Interviewer: What surface of the target does the binder cover?

Designer: Mostly the side of a beta sheet in peroxynitrite isomerase from a Pseudonocardiales bacterium, where hydrophobic side chains lie among glutamates. The structures and outcomes discussed here all come from computation, and none from experiment.

Interviewer: The target sequence is: MDAVTLGQGIELHAQCQPLAPLLGVWRGEGLAQYPSLLGQFRYGQQITFAHDGRPFLVYEARAWLLNSSGEVLRPAAREVGWWRVDEEETIEVVLAHMFGICEIYYGGRTGETTWELEADAIARTDTARETTAAARLYGILENGDLVYAEERALRGLPLQPHLSAQLARIAG

The starting binder, a nanobody, is: EVQLVESGGGQVETGGSLRLSCQASGSLSDFIIMAWFRQRPGKEREFVATIWIPLDATTYGSSVKGRFTISRDNAKSTVYLQMNSLKPEDTAVYYCYARRLFLRSWGQGTQVTVSS

Predicted structure:
Amino acid sequence: MDAVTLGQGIELHAQCQPLAPLLGVWRGEGLAQYPSLLGQFRYGQQITFAHDGRPFLVYEARAWLLNSSGEVLRPAAREVGWWRVDEEETIEVVLAHMFGICEIYYGGRTGETTWELEADAIARTDTARETTAAARLYGILENGDLVYAEERALRGLPLQPHLSAQLARIAG
Amino acid sequence: EVQLVESGGGQVETGGSLRLSCQASGSLSDFIIMAWFRQRPGKEREFVATIWIPLDATTYGSSVKGRFTISRDNAKSTVYLQMNSLKPEDTAVYYCYARRLFLRSWGQGTQVTVSS
């Protein structure tokens, strides 16, 4: 089922109105940086935000690695979850990642089209590398593109990956 | 710990302009975003503008869009807010904000007063 199609004709729950600009399917590119020790590399990404009229959005992000010419090399990270909103406009995000981590974020809207999230709880499988901290920032530019930045702290690594992306709306 | 120091506030008549500066104690390339917020008399702090450092992209609050411009000078580790066509409603304390992993840094604020 298409998550955007599931929301078609259904009124967005009033509590989710602070998230309304995020609805749709977004596609574009990002950069992964490892400060001071490694270079950076490009990835393509598609993000979907959808709803069924209840007080949460369904969220998926899929990524693929790109070479320097922009050609797709292989599939990369995938995450799925829900963006929930309470009656006081606090945003709660529950995510599951293909690399063995589940996260709970809390945050809120910081501007009309800007949102901040910080991970409150992070759990992992025995074989997953421990993420000890994570934060995300989302925004919509004047040209309508979705941008985000993500920072993670990984135990045992000297590098803290910084991700950023700019995605155009392709549906919804 | 990152320190942020705002300057450039002051008094100006309606329709005038001011440029605020925010100097960071470290390189701007260390941040994901830098932003301006303001607190108007009797109101909660509200978003004004953000610059997304890795993307060199900007976002603005609807009340300032088209009038204010956020920019940066990497060599000076400084972010600016150019405020044009100022209105009495823009009277506020303006705060610089910087974000990287778990670090949220706020400046001390600079007063902007727009007279009729």

Numbering runs sequentially along each chain, without an antibody scheme. The first mutant is p.Ile32Arg/p.Pro54Gln, in the binder's CDR1 and CDR2 loops. How does it fare?

Designer: It is predicted to be neutral, so the start remains the working design. Arg32 forms a salt bridge with target Glu151 and a hydrogen bond to His162, but gives up isoleucine's contact with Leu137. Gln54 only grazes target Ser164, where proline rested. Gains and losses may cancel.

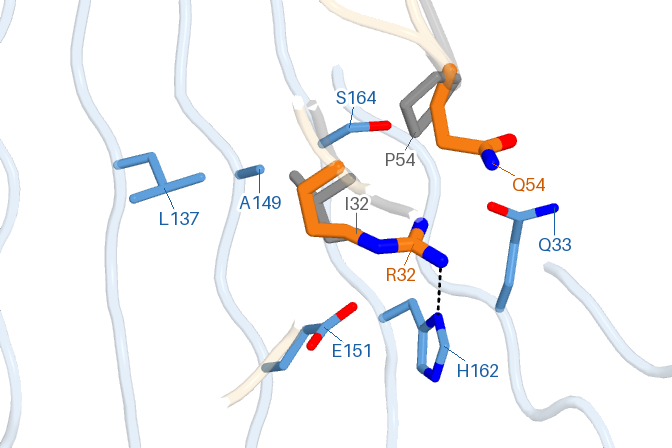
Substitutions p.Ile32Arg/p.Pro54Gln near target Leu137, Glu151, His162 and Ser164, with old side chains gray, new ones orange and target residues blue. Throughout, dashed lines are the polar contacts of just the one model drawn; the discussion ignores those that don't recur across predictions.

Interviewer: What about p.Ile32Ser?

Designer: It scores far above the start and becomes the working design. Isoleucine lay against target Leu137, Ala149 and Glu151, whereas serine hydrogen-bonds to Glu151 and His162. A small hydroxyl seems to suit these polar neighbors better than a hydrocarbon.

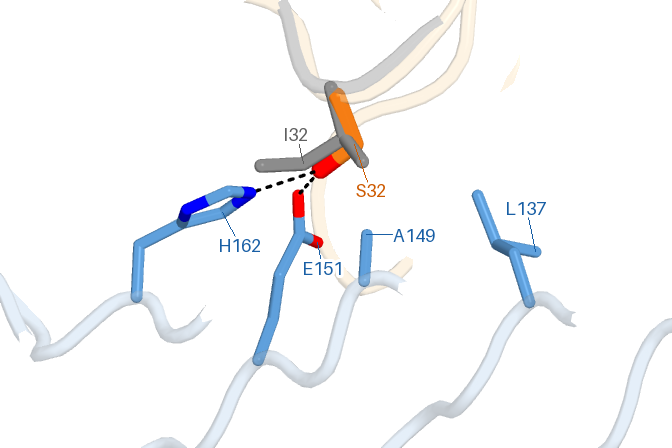
Substitution p.Ile32Ser with target Leu137, Ala149, Glu151 and His162.

Interviewer: And p.Leu55Trp/p.Arg100Asn, in CDR2 and CDR3?

Designer: That is predicted to be deleterious. Trp55 keeps leucine's contacts with target Val147 and Ser164 but loses Ala165, and Asn100 hardly reaches target Glu151, which arginine lay against. Binder Trp52 also loses target Tyr148 and Ala149. The bulky ring may displace its neighbor, though either substitution could be responsible.

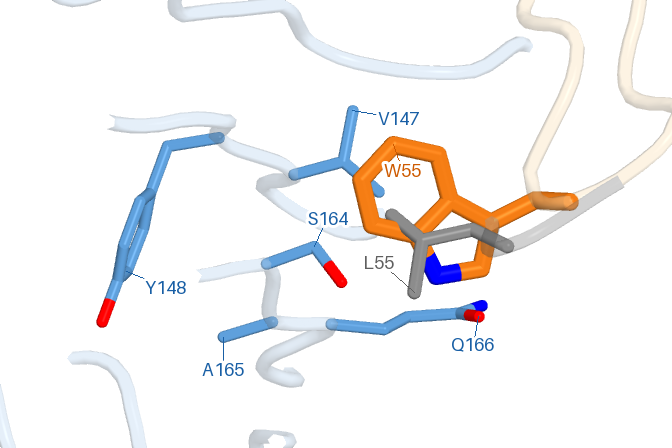
Substitution p.Leu55Trp with target Val147, Ser164 and Ala165.

Interviewer: How does p.Ser32Val compare?

Designer: It is inferior by the score. Valine touches target Leu137 and Ala149, as isoleucine did, but cannot make serine's hydrogen bonds to Glu151 and His162. That suggests the hydroxyl matters, beyond small size.

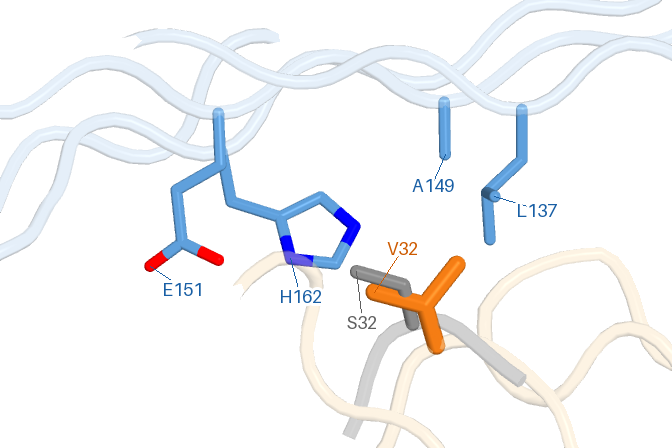
Substitution p.Ser32Val with target Leu137, Ala149, Glu151 and His162.

Interviewer: What does p.Tyr97Phe do in CDR3?

Designer: The model makes it less likely to bind. Tyrosine brushes target Glu116, while phenylalanine, lacking the hydroxyl, has no lasting contact. Binder Phe47, Leu55 and Thr59 lose contacts too, so this faint polar contact may help position the nanobody.

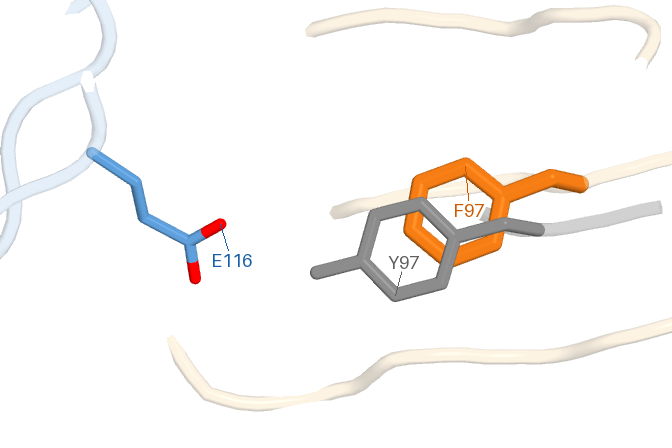
Substitution p.Tyr97Phe with target Glu116.

Interviewer: Next is p.Ser32Arg/p.Arg100His.

Designer: It scores far below the working design. The model cannot place this binder reliably, so there are no new contacts to read. The pair removes serine's hydrogen bonds and an arginine beside target Glu151, and their effects cannot be separated.

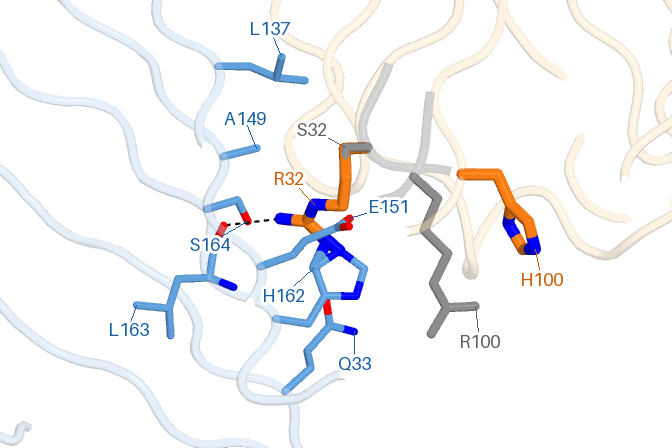
Substitutions p.Ser32Arg/p.Arg100His with target Leu137, Glu151 and His162.

Interviewer: And p.Leu101Thr, in CDR3?

Designer: It is predicted to be harmful. Leucine touches target Ala134, Glu151 and Arg152, with a backbone hydrogen bond to Glu151. Threonine still bonds to Glu151 but shifts toward Ala135 and Leu137. Perhaps the shorter, branched side chain seats the loop less well.

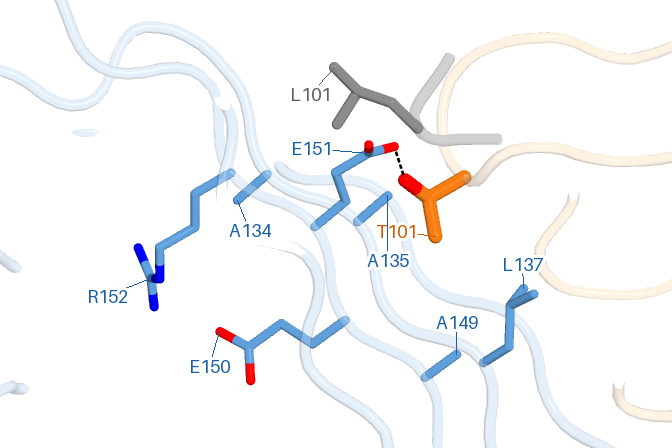
Substitution p.Leu101Thr with target Ala134, Ala135, Leu137, Glu151 and Arg152.

Interviewer: What happens with p.Tyr97Arg/p.Phe102Ala?

Designer: This mutant is far inferior by the score, and its placement is uncertain. Phe102 covered target Glu118, Ala133 and Ala134, which alanine is probably too small to do, but the arginine could also be to blame.

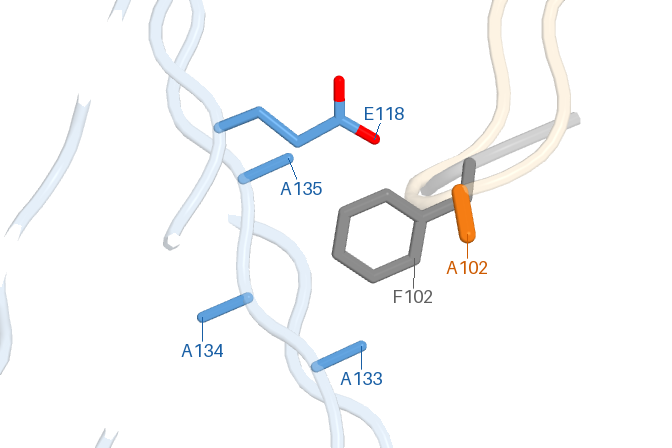
Substitution p.Phe102Ala with target Glu118, Ala133, Ala134 and Ala135.

Interviewer: And p.Thr59Tyr, in CDR2?

Designer: It is much less likely to bind, by the model, which finds no dependable arrangement. Threonine sits against target Thr114, and an aromatic ring may simply not fit there.

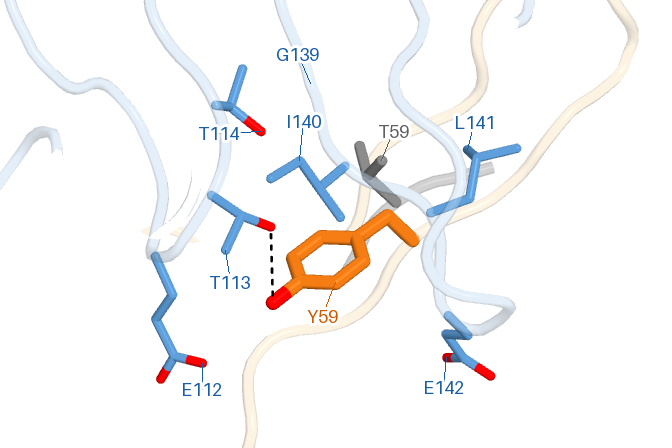
Substitution p.Thr59Tyr with target Thr114, Leu141 and Glu142.

Interviewer: How about p.Thr58Glu/p.Leu101Val?

Designer: It scores below the working design. Position 58 only skims target Leu141 with either side chain. Val101 keeps the backbone bond to target Glu151 but trades Ala134 and Arg152 for Ala135, much as threonine did. Binder Ser32 also loses its bond to Glu151. Shortening residue 101 may contribute, as may adding negative charge near an acidic surface.

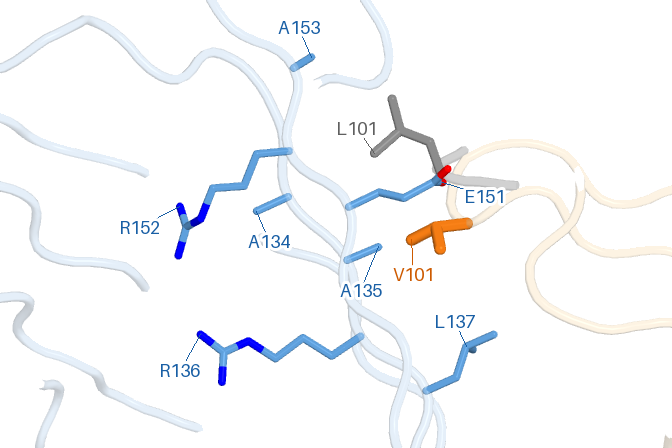
Substitution p.Leu101Val with target Ala134, Ala135, Glu151 and Arg152.

Interviewer: What of p.Leu55Ala/p.Phe102Leu?

Designer: It is predicted to be strongly deleterious, and no trustworthy complex emerges. Leu55 covered target Val147, Ser164 and Ala165, and Phe102 covered Glu118, Ala133 and Ala134. Both side chains shrink, and this mutant alone cannot show which matters.

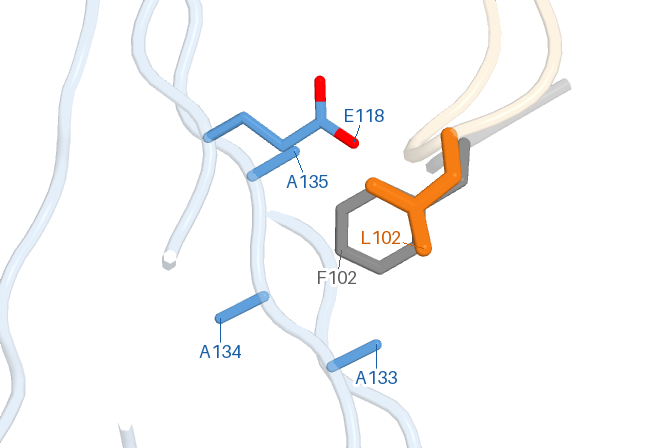
Substitution p.Phe102Leu with target Glu118, Ala133, Ala134 and Ala135.

Interviewer: And p.Thr59Leu/p.Phe102Leu?

Designer: The pair is predicted to be highly beneficial and becomes the working design. Leu59 keeps target Thr114 and adds Leu141. Leu102 leaves target Glu118, spreads across Ala133 to Ala135 and Glu151 to Ala153, and takes over the backbone bond to Glu151 from binder Leu101. Binder Arg99 gains a salt bridge to Glu151. CDR3 appears to reseat, though neither substitution is isolated. Since Leu102 is tolerated here, Ala55 becomes the likelier problem in the previous mutant.

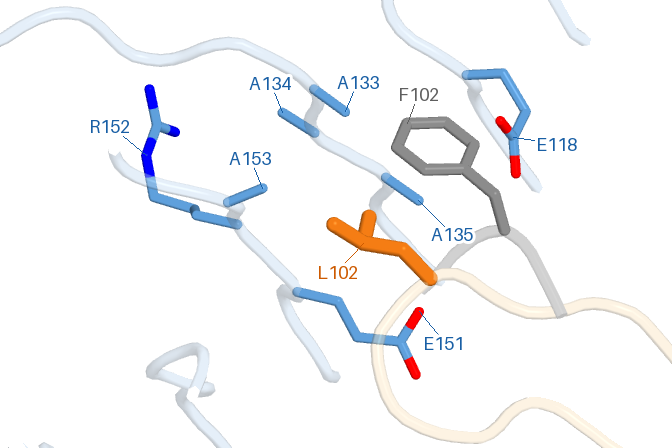
Substitution p.Phe102Leu with target Ala133 to Ala135 and Glu151 to Ala153.

Interviewer: Then comes p.Leu59Thr/p.Arg104Lys.

Designer: It is superior by the score, and both substitutions carry forward. The restored Thr59 keeps target Thr114 and lets go of Leu141. Lys104, in CDR3, retains arginine's salt bridge with target Glu118 and also lies against it. That closer fit may help, but the credit cannot be assigned. Leu59 is evidently dispensable.

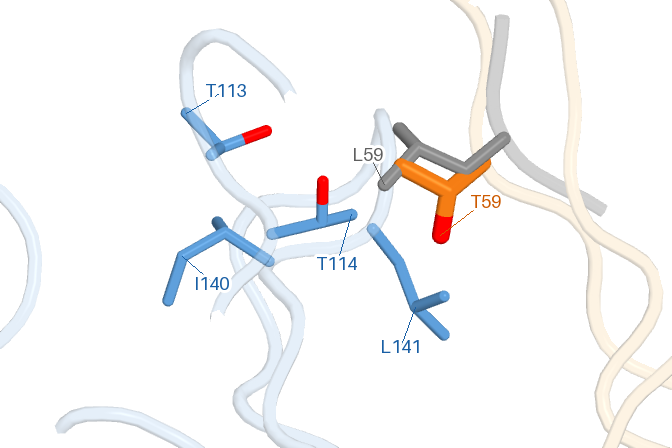
Substitution p.Leu59Thr with target Thr114 and Leu141.

Interviewer: What does p.Arg100Leu/p.Leu102Phe give?

Designer: A mutant that scores far below the working design. Residue 100 is marginal to target Glu151 either way. Phe102 touches the same residues as leucine but lacks the backbone bond to Glu151, and binder Arg99 loses its bridge there. The ring may hold the loop out of position, although the lost charge at 100 could also count.

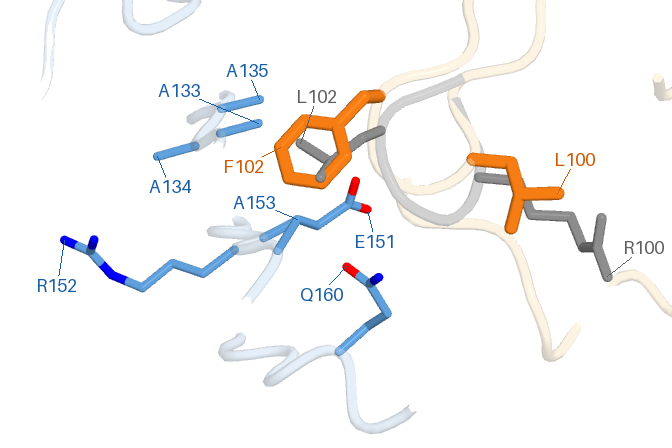
Substitutions p.Arg100Leu/p.Leu102Phe with target Ala133 to Ala135 and Glu151 to Ala153.

Interviewer: And p.Lys104Tyr?

Designer: It is predicted to be very harmful. Tyrosine cannot replace lysine's salt bridge and scarcely meets target Glu118. Binder Arg99 also loses target Leu137 and Glu151. A positive charge at 104 seems to anchor the loop.

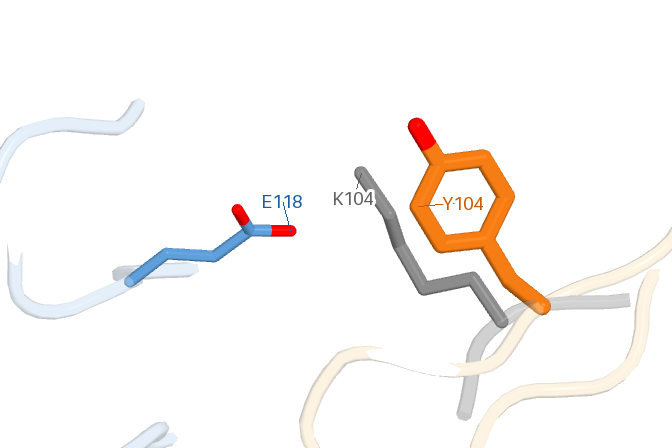
Substitution p.Lys104Tyr with target Glu118.

Interviewer: How does p.Phe31Lys, in CDR1, fare?

Designer: By the model, it is far less likely to bind. Phenylalanine only brushes target His162 and lysine makes no steady contact, which does not explain so large a drop. Binder Leu55, Tyr97 and Arg99 all lose contacts, so Phe31 may support the binder's own loops.

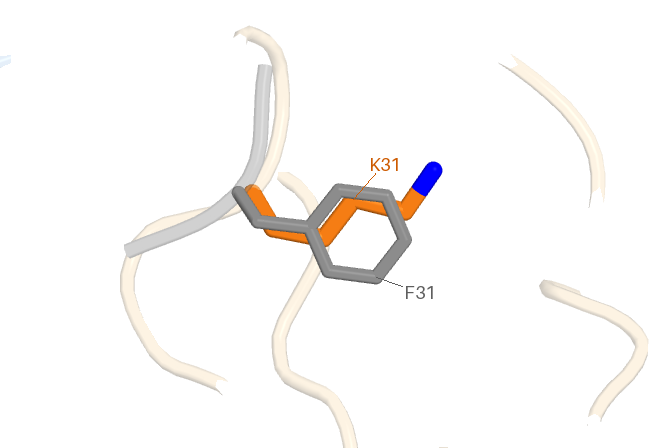
Substitution p.Phe31Lys, with no target residue close enough to draw.

Interviewer: What about p.Thr58Ala?

Designer: It is predicted to be harmless, with no clear gain, so threonine stays. Both side chains merely graze target Leu141. Binder Ser32 loses its bond to target His162, apparently at little cost.

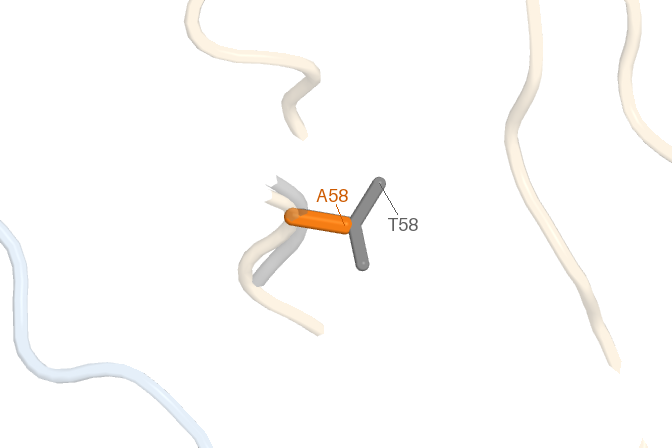
Substitution p.Thr58Ala, with no target residue near enough to show.

Interviewer: And p.Ile33Val/p.Arg99Asn?

Designer: That is far inferior by the score. Val33 keeps isoleucine's contact with target Leu137. Arg99 bridged target Glu116, Glu118 and Glu151, whereas neutral Asn99 only hydrogen-bonds to Glu116. Binder Ser32 and Leu102 also lose their bonds to Glu151. Losing the charge is the likelier cause, though it is not isolated.

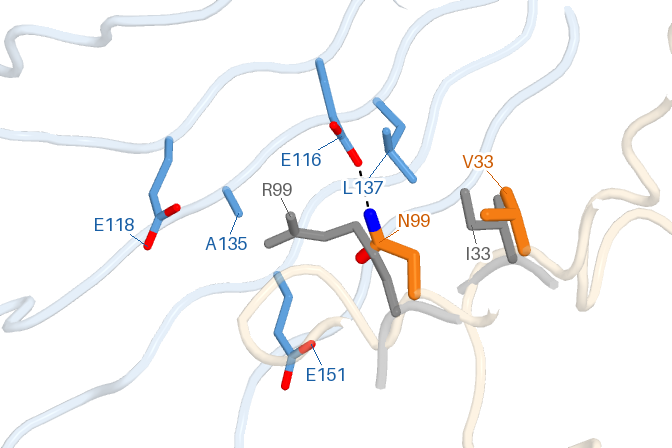
Substitutions p.Ile33Val/p.Arg99Asn with target Glu116, Glu118, Leu137 and Glu151.

Interviewer: Which design is best overall?

Designer: The one carrying p.Ile32Ser/p.Phe102Leu/p.Arg104Lys, which scores far above the start and has a confidently predicted interface. Its sequence is: EVQLVESGGGQVETGGSLRLSCQASGSLSDFSIMAWFRQRPGKEREFVATIWIPLDATTYGSSVKGRFTISRDNAKSTVYLQMNSLKPEDTAVYYCYARRLLLKSWGQGTQVTVSS

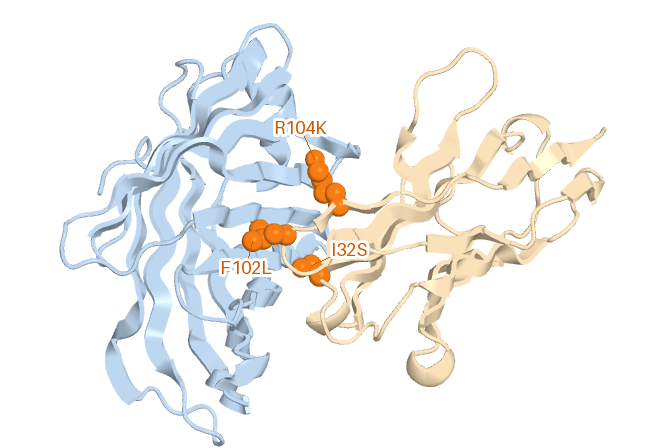
The whole final complex, with the target pale blue, the binder pale orange and side chains that differ from the start as orange spheres.

Interviewer: So what does this target want from a binder?

Designer: The predictions favor positive charge facing the target's glutamates, with binder Arg99 reaching Glu116, Glu118 and Glu151, and Lys104 pairing with Glu118. They favor hydroxyls too, with Ser32 bonding to target Glu151 and His162, and Tyr97 to Glu116.

Hydrophobic contacts supply much of the rest. Binder Trp52 lies across target Leu137 to Gly139 and Val147 to Ala149, Ile33 meets Leu137, and Leu55 covers Val147 and Ala165. Leu102 fits the target's alanine-rich patch while its backbone bonds to Glu151. In the framework, Phe47 rests on target Thr110, Gly111 and Thr114.

The predictions also favor keeping binder Phe31 and Leu101, while position 58 tolerates alanine. They argue against a hydrophobic side chain at 32, an aromatic ring at 59 and loss of charge at 104. Less certainly, since the evidence comes from paired substitutions, they discourage resizing Leu55 or neutralizing Arg99.